# Nanobody substitutions against the bacterial protease Prp

Target, the ribosomal processing cysteine protease Prp: MIKVHLIKKDDQYISLEVVGHANYAEHGQDLVCAAVSAIVIGGFNAFNDSDIKSIELKEGYAFVEVDLNKGQEVLKVLEIQLKTLEESYPKYIKIK

Starting nanobody: EVQLVESGGGLVQAGGSLRLSCVASGIAVEGRILAWYRQPPGNERDWVATIAKSHGSYADSVKGRFTVSRDNAKNTLYLQMNSLEPEDTATYYCWDALLDIWGQGTLVTVSS

A model of the two together, with the target as the first chain:
């Protein structure tokens, strides 16, 4: 199961953590992993460098933290895309 | 066809420096999320550093000693390794996050 942990404070996005998008044995799971990987990698490329406080990306793990009031539109799009995927594939992805 | 080819490995004394290169073909390194991993002899592959746009991130064990960078004109990713230690001995691989593609690796041996 892919786990997404999105942190907000005072209606502002702070960080996004995605785990498990590289580990599949079943058909359907590999489709969701590929979709999550594309969303996360593409989304991380969409940030302005100056908006990133911390970023870590490795196989099956992705994390970004933004400076206060920065990167908000990118994180909003990422949330919407991941929630859309969760609605279609609730067995394979969970957002907190 | 996308390929990543590492080079610049070799034998170096502790305290020394090396610069590894990863030349890409079939993709431009500009704007991509690229990383360095290493595999010590008889061990699993460990994350070393990632470059996303101009932002570098590093494993705790290499922070302050290693620097990841890229040269868009040469289509090349670099890893500058300073203050090398015997524990840095490994085969070093570059990795493209989007395509999940690895190079073949370059061996770094740090002698005491």
């Amino acid at each position: 199961m892919i786990k997404v942990h999105l942190i907000k404070k005072d209606d502002q996005y702070i960080s996004l953590e995605v785990v498990g998008h590289a580990n599949y044995a079943e058909h359907g799971q590999d489709l969701v992993c590929a979709a999550v990987s594309a969303i996360v990698i593409g989304g991380f490329n969409a940030f302005n460098d100056s908006d990133i406080k911390s970023i870590e990306l490795k196989e099956g793990y992705a994390f970004v933290e933004v400076d206060l009031n920065k990167g908000q539109e990118v994180l909003k799009v990422l949330e919407i895309q991941l929630k859309t995927l969760e609605e279609s594939y609730p067995k394979y992805i969970k957002i907190k | 066809e996308v390929q990543l080819v590492e080079s610049g490995g070799g034998l170096v004394q502790a305290g020394g420096s090396l610069r590894l290169s990863c030349v890409a073909s079939g993709i431009a390194v500009e704007g991509r999320i690229l990383a360095w991993y290493r595999q010590p002899p008889g061990n699993e592959r460990d994350w070393v550093a990632t470059i996303a746009k101009s932002h570098g991130s590093y494993a705790d064990s290499v922070k302050g000693r290693f620097t990841v960078s890229r040269d868009n004109a040469k289509n090349t990713l670099y890893l500058q390794m300073n203050s090398l230690e015997p524990e840095d001995t490994a085969t070093y691989y570059c990795w493209d996050a989007l395509l999940d593609i690895w190079g073949q690796g370059t061996l770094v041996t740090v002698s005491s």

The site combined a helix bearing Prp I41 and N45, the region around D49 and I52, and a strand leading from I55 to E59. The nanobody's CDR1 lay against the helix, CDR2 met D49 and the strand, and CDR3 reached I41 and the strand's far end. Numbering is sequential along each chain, not by an antibody scheme, and all substitutions were in the nanobody.

Every structure and outcome here was computed, and none rests on measured affinity. Each mutant was compared with the working design, the best one up to that point.

## K to V at position 53, H to I at position 55

This mutant was inferior by the score and had no reliable pose. In CDR2, K53 had hydrogen-bonded to the backbone of Prp N45, and H55 had rested against Prp I52 and I55. Neither replacement side chain can hydrogen-bond, but their effects could not be separated.

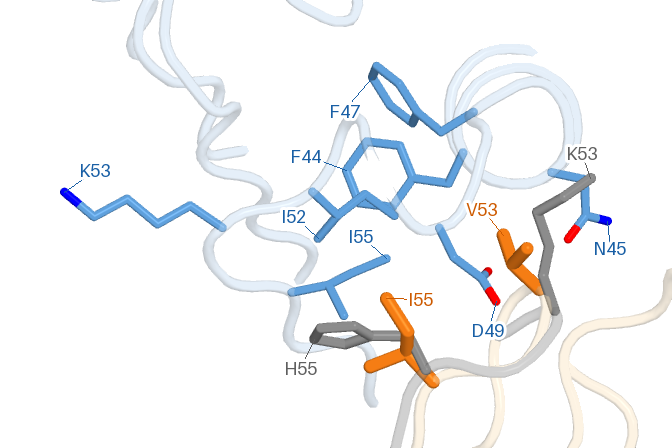
K to V at 53 and H to I at 55 near Prp N45, D49 and I52, with old side chains gray, new ones orange and target residues blue. In every panel, a dashed line is a polar contact in that particular model; the discussion ignores those that don't recur across predictions.

## A to K at position 52, S to V at position 57

The pair brought a large predicted loss, and its placement was uncertain. A52 had grazed Prp D49 and I55, while S57 had hydrogen-bonded to the backbone of Prp I55. Crowding by lysine or removal of the serine hydroxyl could have been responsible.

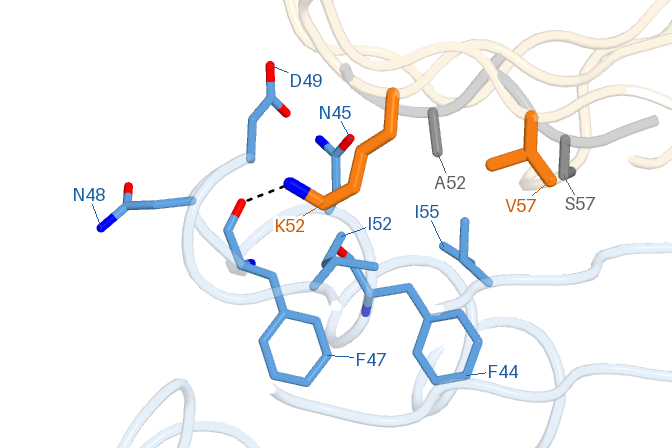
A to K at 52 and S to V at 57 near Prp D49 and I55.

## A to P at position 52, K to E at position 53

By the model, this mutant was far less likely to bind. It gave no dependable structure. Proline may have distorted CDR2, and glutamate may have been repelled by Prp D49, against which the lysine had lain.

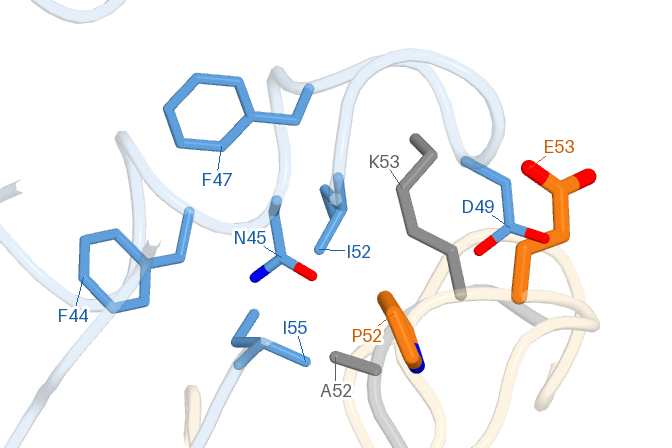
A to P at 52 and K to E at 53 near Prp N45 and D49.

## L to I at position 98

The score was essentially unchanged, so leucine stayed. L98 in CDR3 had packed against Prp I41, whereas isoleucine only brushed I41 and N45. The nanobody's W47 and W95 also lost some strand contacts, at little apparent cost.

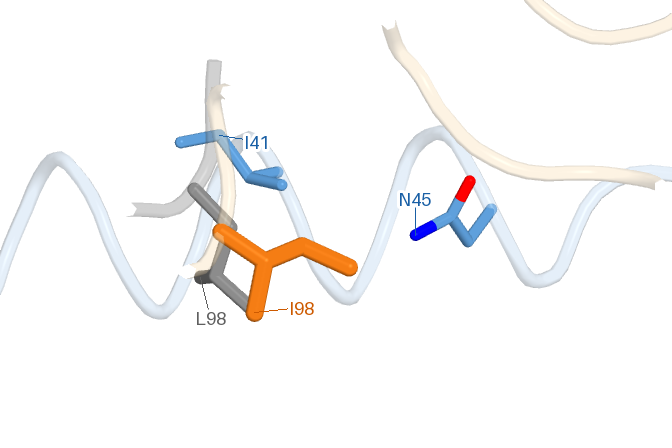
L to I at 98 beside Prp I41 and N45.

## G to V at position 31, I to E at position 33

These CDR1 substitutions left predicted binding about level and were not kept. V31 gained a backbone hydrogen bond to Prp N45. E33 retained isoleucine's contacts with Prp I41 and L57 but lost N45. The contacts did not explain why a charge was tolerated among these nonpolar residues.

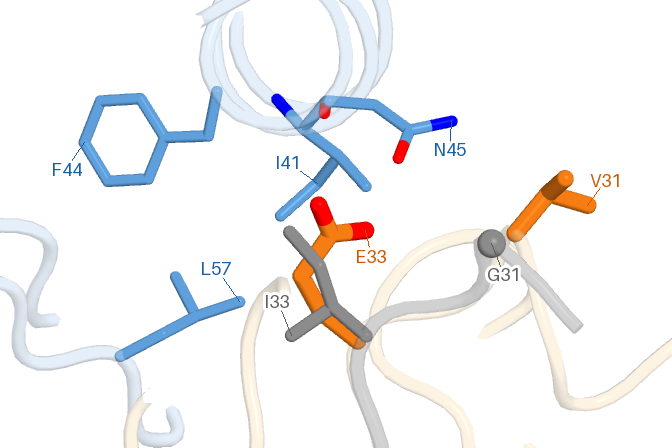
G to V at 31 and I to E at 33 near Prp I41, N45 and L57.

## G to L at position 31, K to I at position 53

Together these were predicted to weaken binding sharply, and no convincing pose emerged. Leucine added bulk where glycine had skimmed Prp N45, and isoleucine lacked the lysine's hydrogen-bonding amine. Either could have mattered.

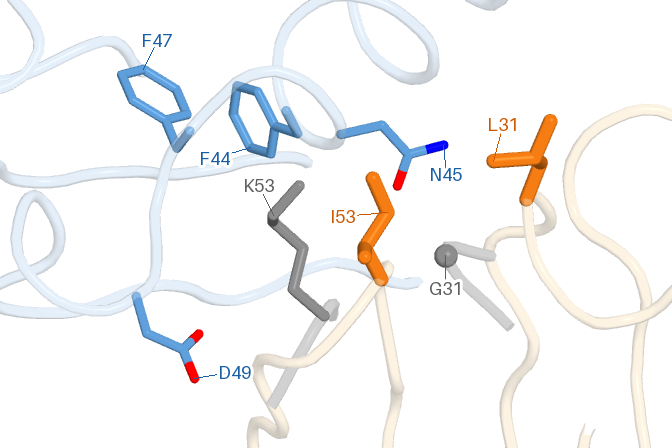
G to L at 31 and K to I at 53 near Prp N45 and D49.

## H to Y at position 55, W to E at position 95

The result was a predicted loss, without a trustworthy pose. Tyrosine enlarged the ring beside Prp I52 and I55. W95 had covered Prp L57, K58 and E59, so glutamate may have both sacrificed packing and repelled E59.

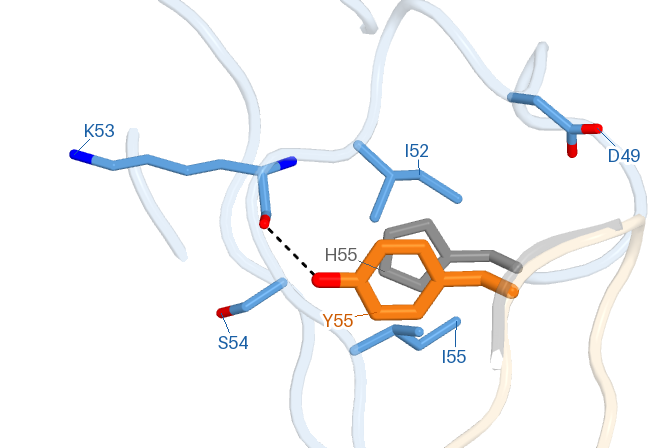
H to Y at 55 near Prp D49, I52 and I55.

## I to F at position 33

This mutant was superior by the score and became the working design. Isoleucine had touched Prp I41, N45 and L57. Phenylalanine gave up I41 in this structure but added F44 and I55, suggesting that its broad ring better filled the nonpolar surface between helix and strand.

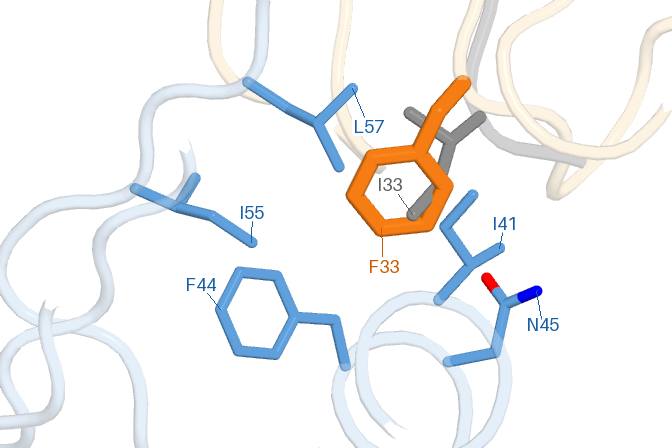
I to F at 33 among Prp I41, F44, N45, I55 and L57.

## F to Y at position 33

Adding the hydroxyl was predicted to weaken binding, so F33 remained. Tyrosine kept the same packing partners and even hydrogen-bonded to the backbone of Prp F44, although the nanobody's S57 lost contact with Prp E56. The new bond may not have repaid the cost of stripping water from the hydroxyl.

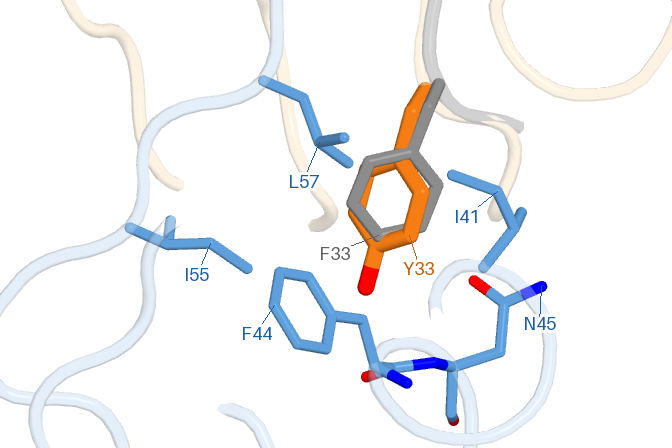
F to Y at 33 among Prp F44, N45, I55 and L57.

## S to R at position 54, L to I at position 98

The model judged this mutant less likely to bind. S54 had hydrogen-bonded to Prp D49 through both backbone and side chain. Those bonds gave way to salt bridges from the nanobody's R54 and K53, while I98 still met Prp I41. Since isoleucine alone had been neutral earlier, arginine was the likelier cause, perhaps because serine's short bonds held the loop better.

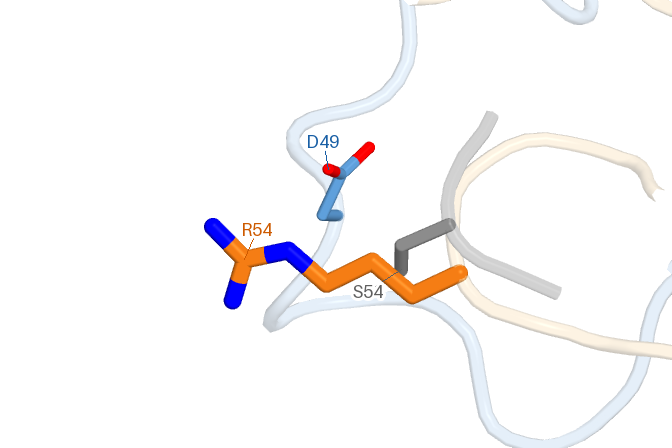
S to R at 54 beside Prp D49.

## H to R at position 55, L to Y at position 98

A predicted gain made this the new working design. Histidine had only packed, whereas R55 formed a salt bridge with Prp D49 and hydrogen bonds to the backbone of Prp D49, I52 and K53. Y98 extended leucine's I41 contact across Prp S37, A38 and G42, with a backbone hydrogen bond to S37. The nanobody's W102 also reached Prp E59. Either substitution, or both, could have supplied the gain.

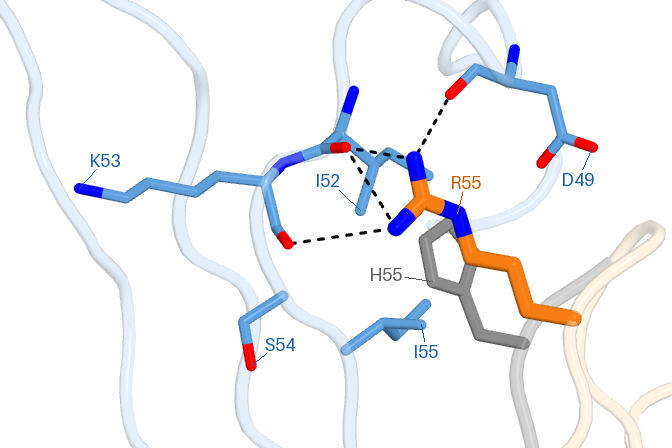
H to R at 55 near Prp D49, I52 and K53.

## A to G at position 97, Y to R at position 98

This mutant was far inferior by the score and could not be placed with confidence. A97 had made only glancing contact with Prp S37 and I41. Glycine may have loosened CDR3, while arginine traded the ring lying on the helix for a flexible, charged chain.

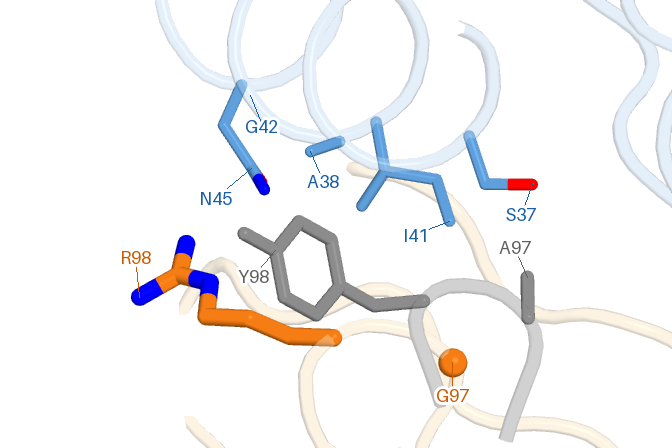
A to G at 97 and Y to R at 98 near Prp S37, A38, I41 and G42.

## K to W at position 53, D to S at position 100

These substitutions were predicted to strengthen binding, and both were carried forward. Tryptophan exchanged lysine's hydrogen bonds to the backbone of Prp N45 and F47 for packing against Prp F47, D49, I52 and I55. Serine gave up aspartate's hydrogen bond to Prp H21 but removed a negative charge near Prp E59. Broader packing and reduced repulsion were both plausible contributors.

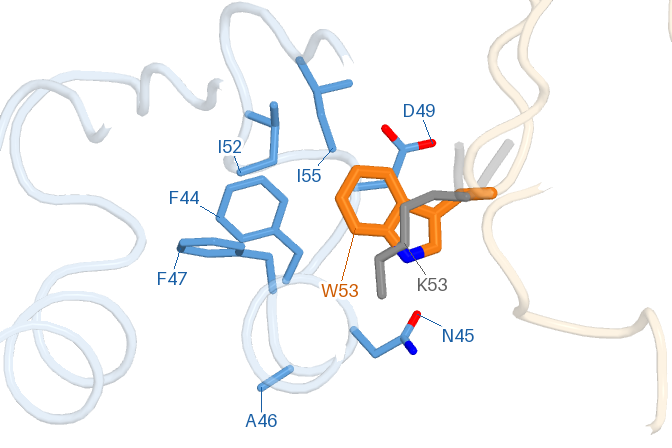
K to W at 53 among Prp F47, D49, I52 and I55.

## Y to I at position 98

This single substitution caused a large predicted loss. Isoleucine held only Prp I41, losing A38, G42 and the bond to S37, and the nanobody's W102 left Prp E59. Tyrosine's contribution was thus isolated: its ring probably covered the helix's small residues as a shorter side chain could not.

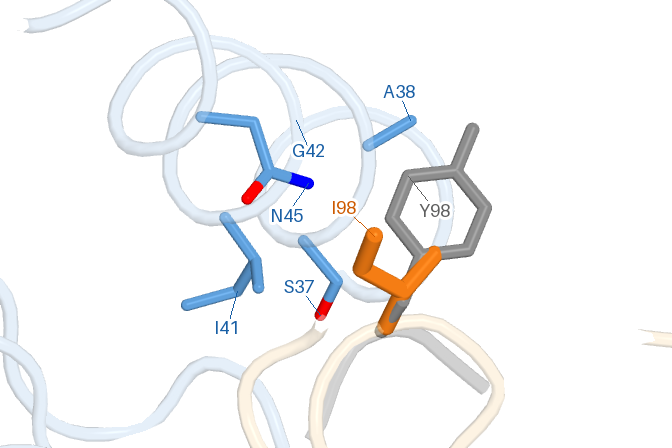
Y to I at 98 near Prp S37, A38, I41 and G42.

## G to N at position 31, S to N at position 57

Predicted binding hardly moved, and the working design stood. N31 made a backbone hydrogen bond to Prp N45. S57 by then had no stable contact, and asparagine restored a bond to the backbone of Prp I55. The nanobody's R55 lost its packing against Prp D49, possibly offsetting these additions.

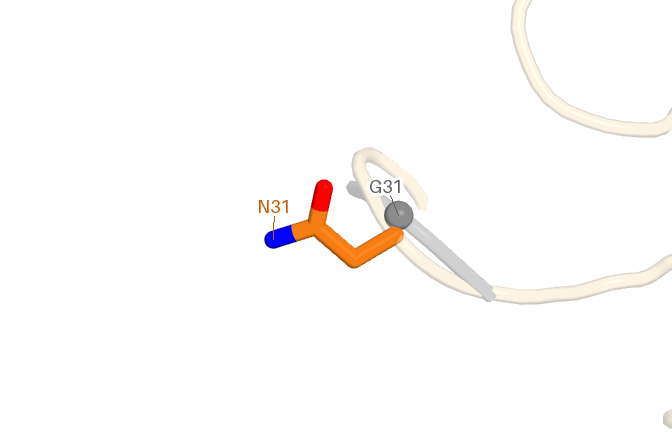
G to N at 31, with no target residue close enough to be drawn.

## A to N at position 28, G to N at position 31

The score stayed about the same, and neither substitution was adopted. Position 28 made no lasting contact with either side chain. N31 again bonded through its backbone to Prp N45, suggesting that this bond added little.

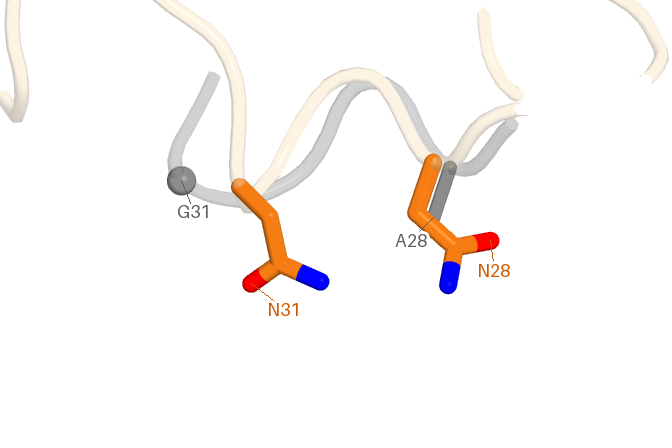
A to N at 28 and G to N at 31, with no target residue near enough to show.

## G to A at position 31, F to M at position 33

The model made this mutant much less likely to bind. Like glycine, A31 only grazed Prp N45. F33 had by then spanned Prp I41, F44, N45 and L57; methionine lost I41 and N45 while adding I55. Removing the rigid ring was the likelier cause, though it was not tested alone.

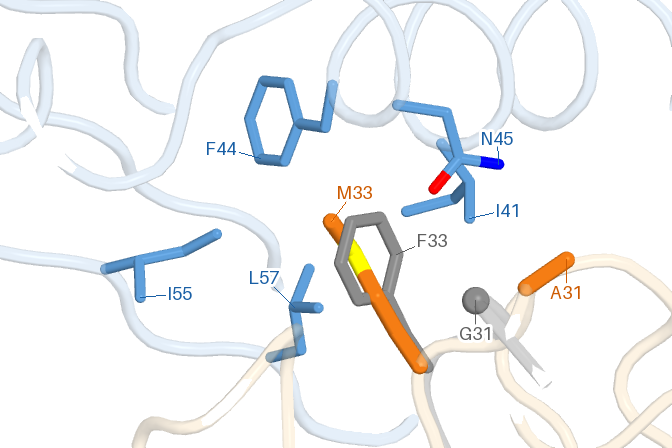
G to A at 31 and F to M at 33 near Prp I41, F44, N45 and L57.

## The resulting design

The best design carried F33, W53, R55, Y98 and S100: EVQLVESGGGLVQAGGSLRLSCVASGIAVEGRFLAWYRQPPGNERDWVATIAWSRGSYADSVKGRFTVSRDNAKNTLYLQMNSLEPEDTATYYCWDAYLSIWGQGTLVTVSS

It was far superior to the start by the score, although its predicted interface was only moderately confident.

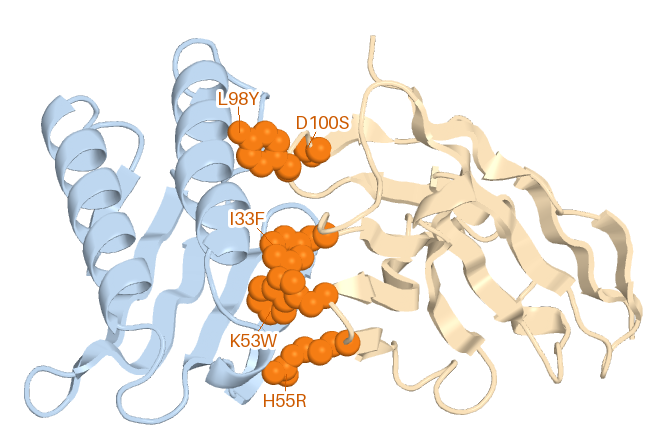
The whole complex, with Prp pale blue, the nanobody pale orange and side chains that differ from the start as orange spheres.

## What Prp wants from a binder

The predictions favored aromatic cover at three places. Single substitutions supported phenylalanine at 33, between Prp I41, F44 and L57, and tyrosine at 98, across Prp A38, I41 and G42. Tryptophan at 53, against Prp F47, I52 and I55, was favored only as part of a pair.

Around Prp D49, they favored a small hydrogen-bonding serine at 54 and a long, positive arginine at 55. Near Prp E59, they favored neutral serine at 100. The evidence for all three came from double mutants. The nanobody's Y37 and T50 bonded to the target strand's backbone, while W47, W95 and W102 packed along it.

The predictions argued against a hydroxyl on the ring at 33 and against shrinking Y98. Less certainly, they disfavored methionine at 33, valine, isoleucine or glutamate at 53, lysine or proline at 52, and glutamate at 95. An added hydrogen bond or salt bridge did not by itself ensure a predicted gain.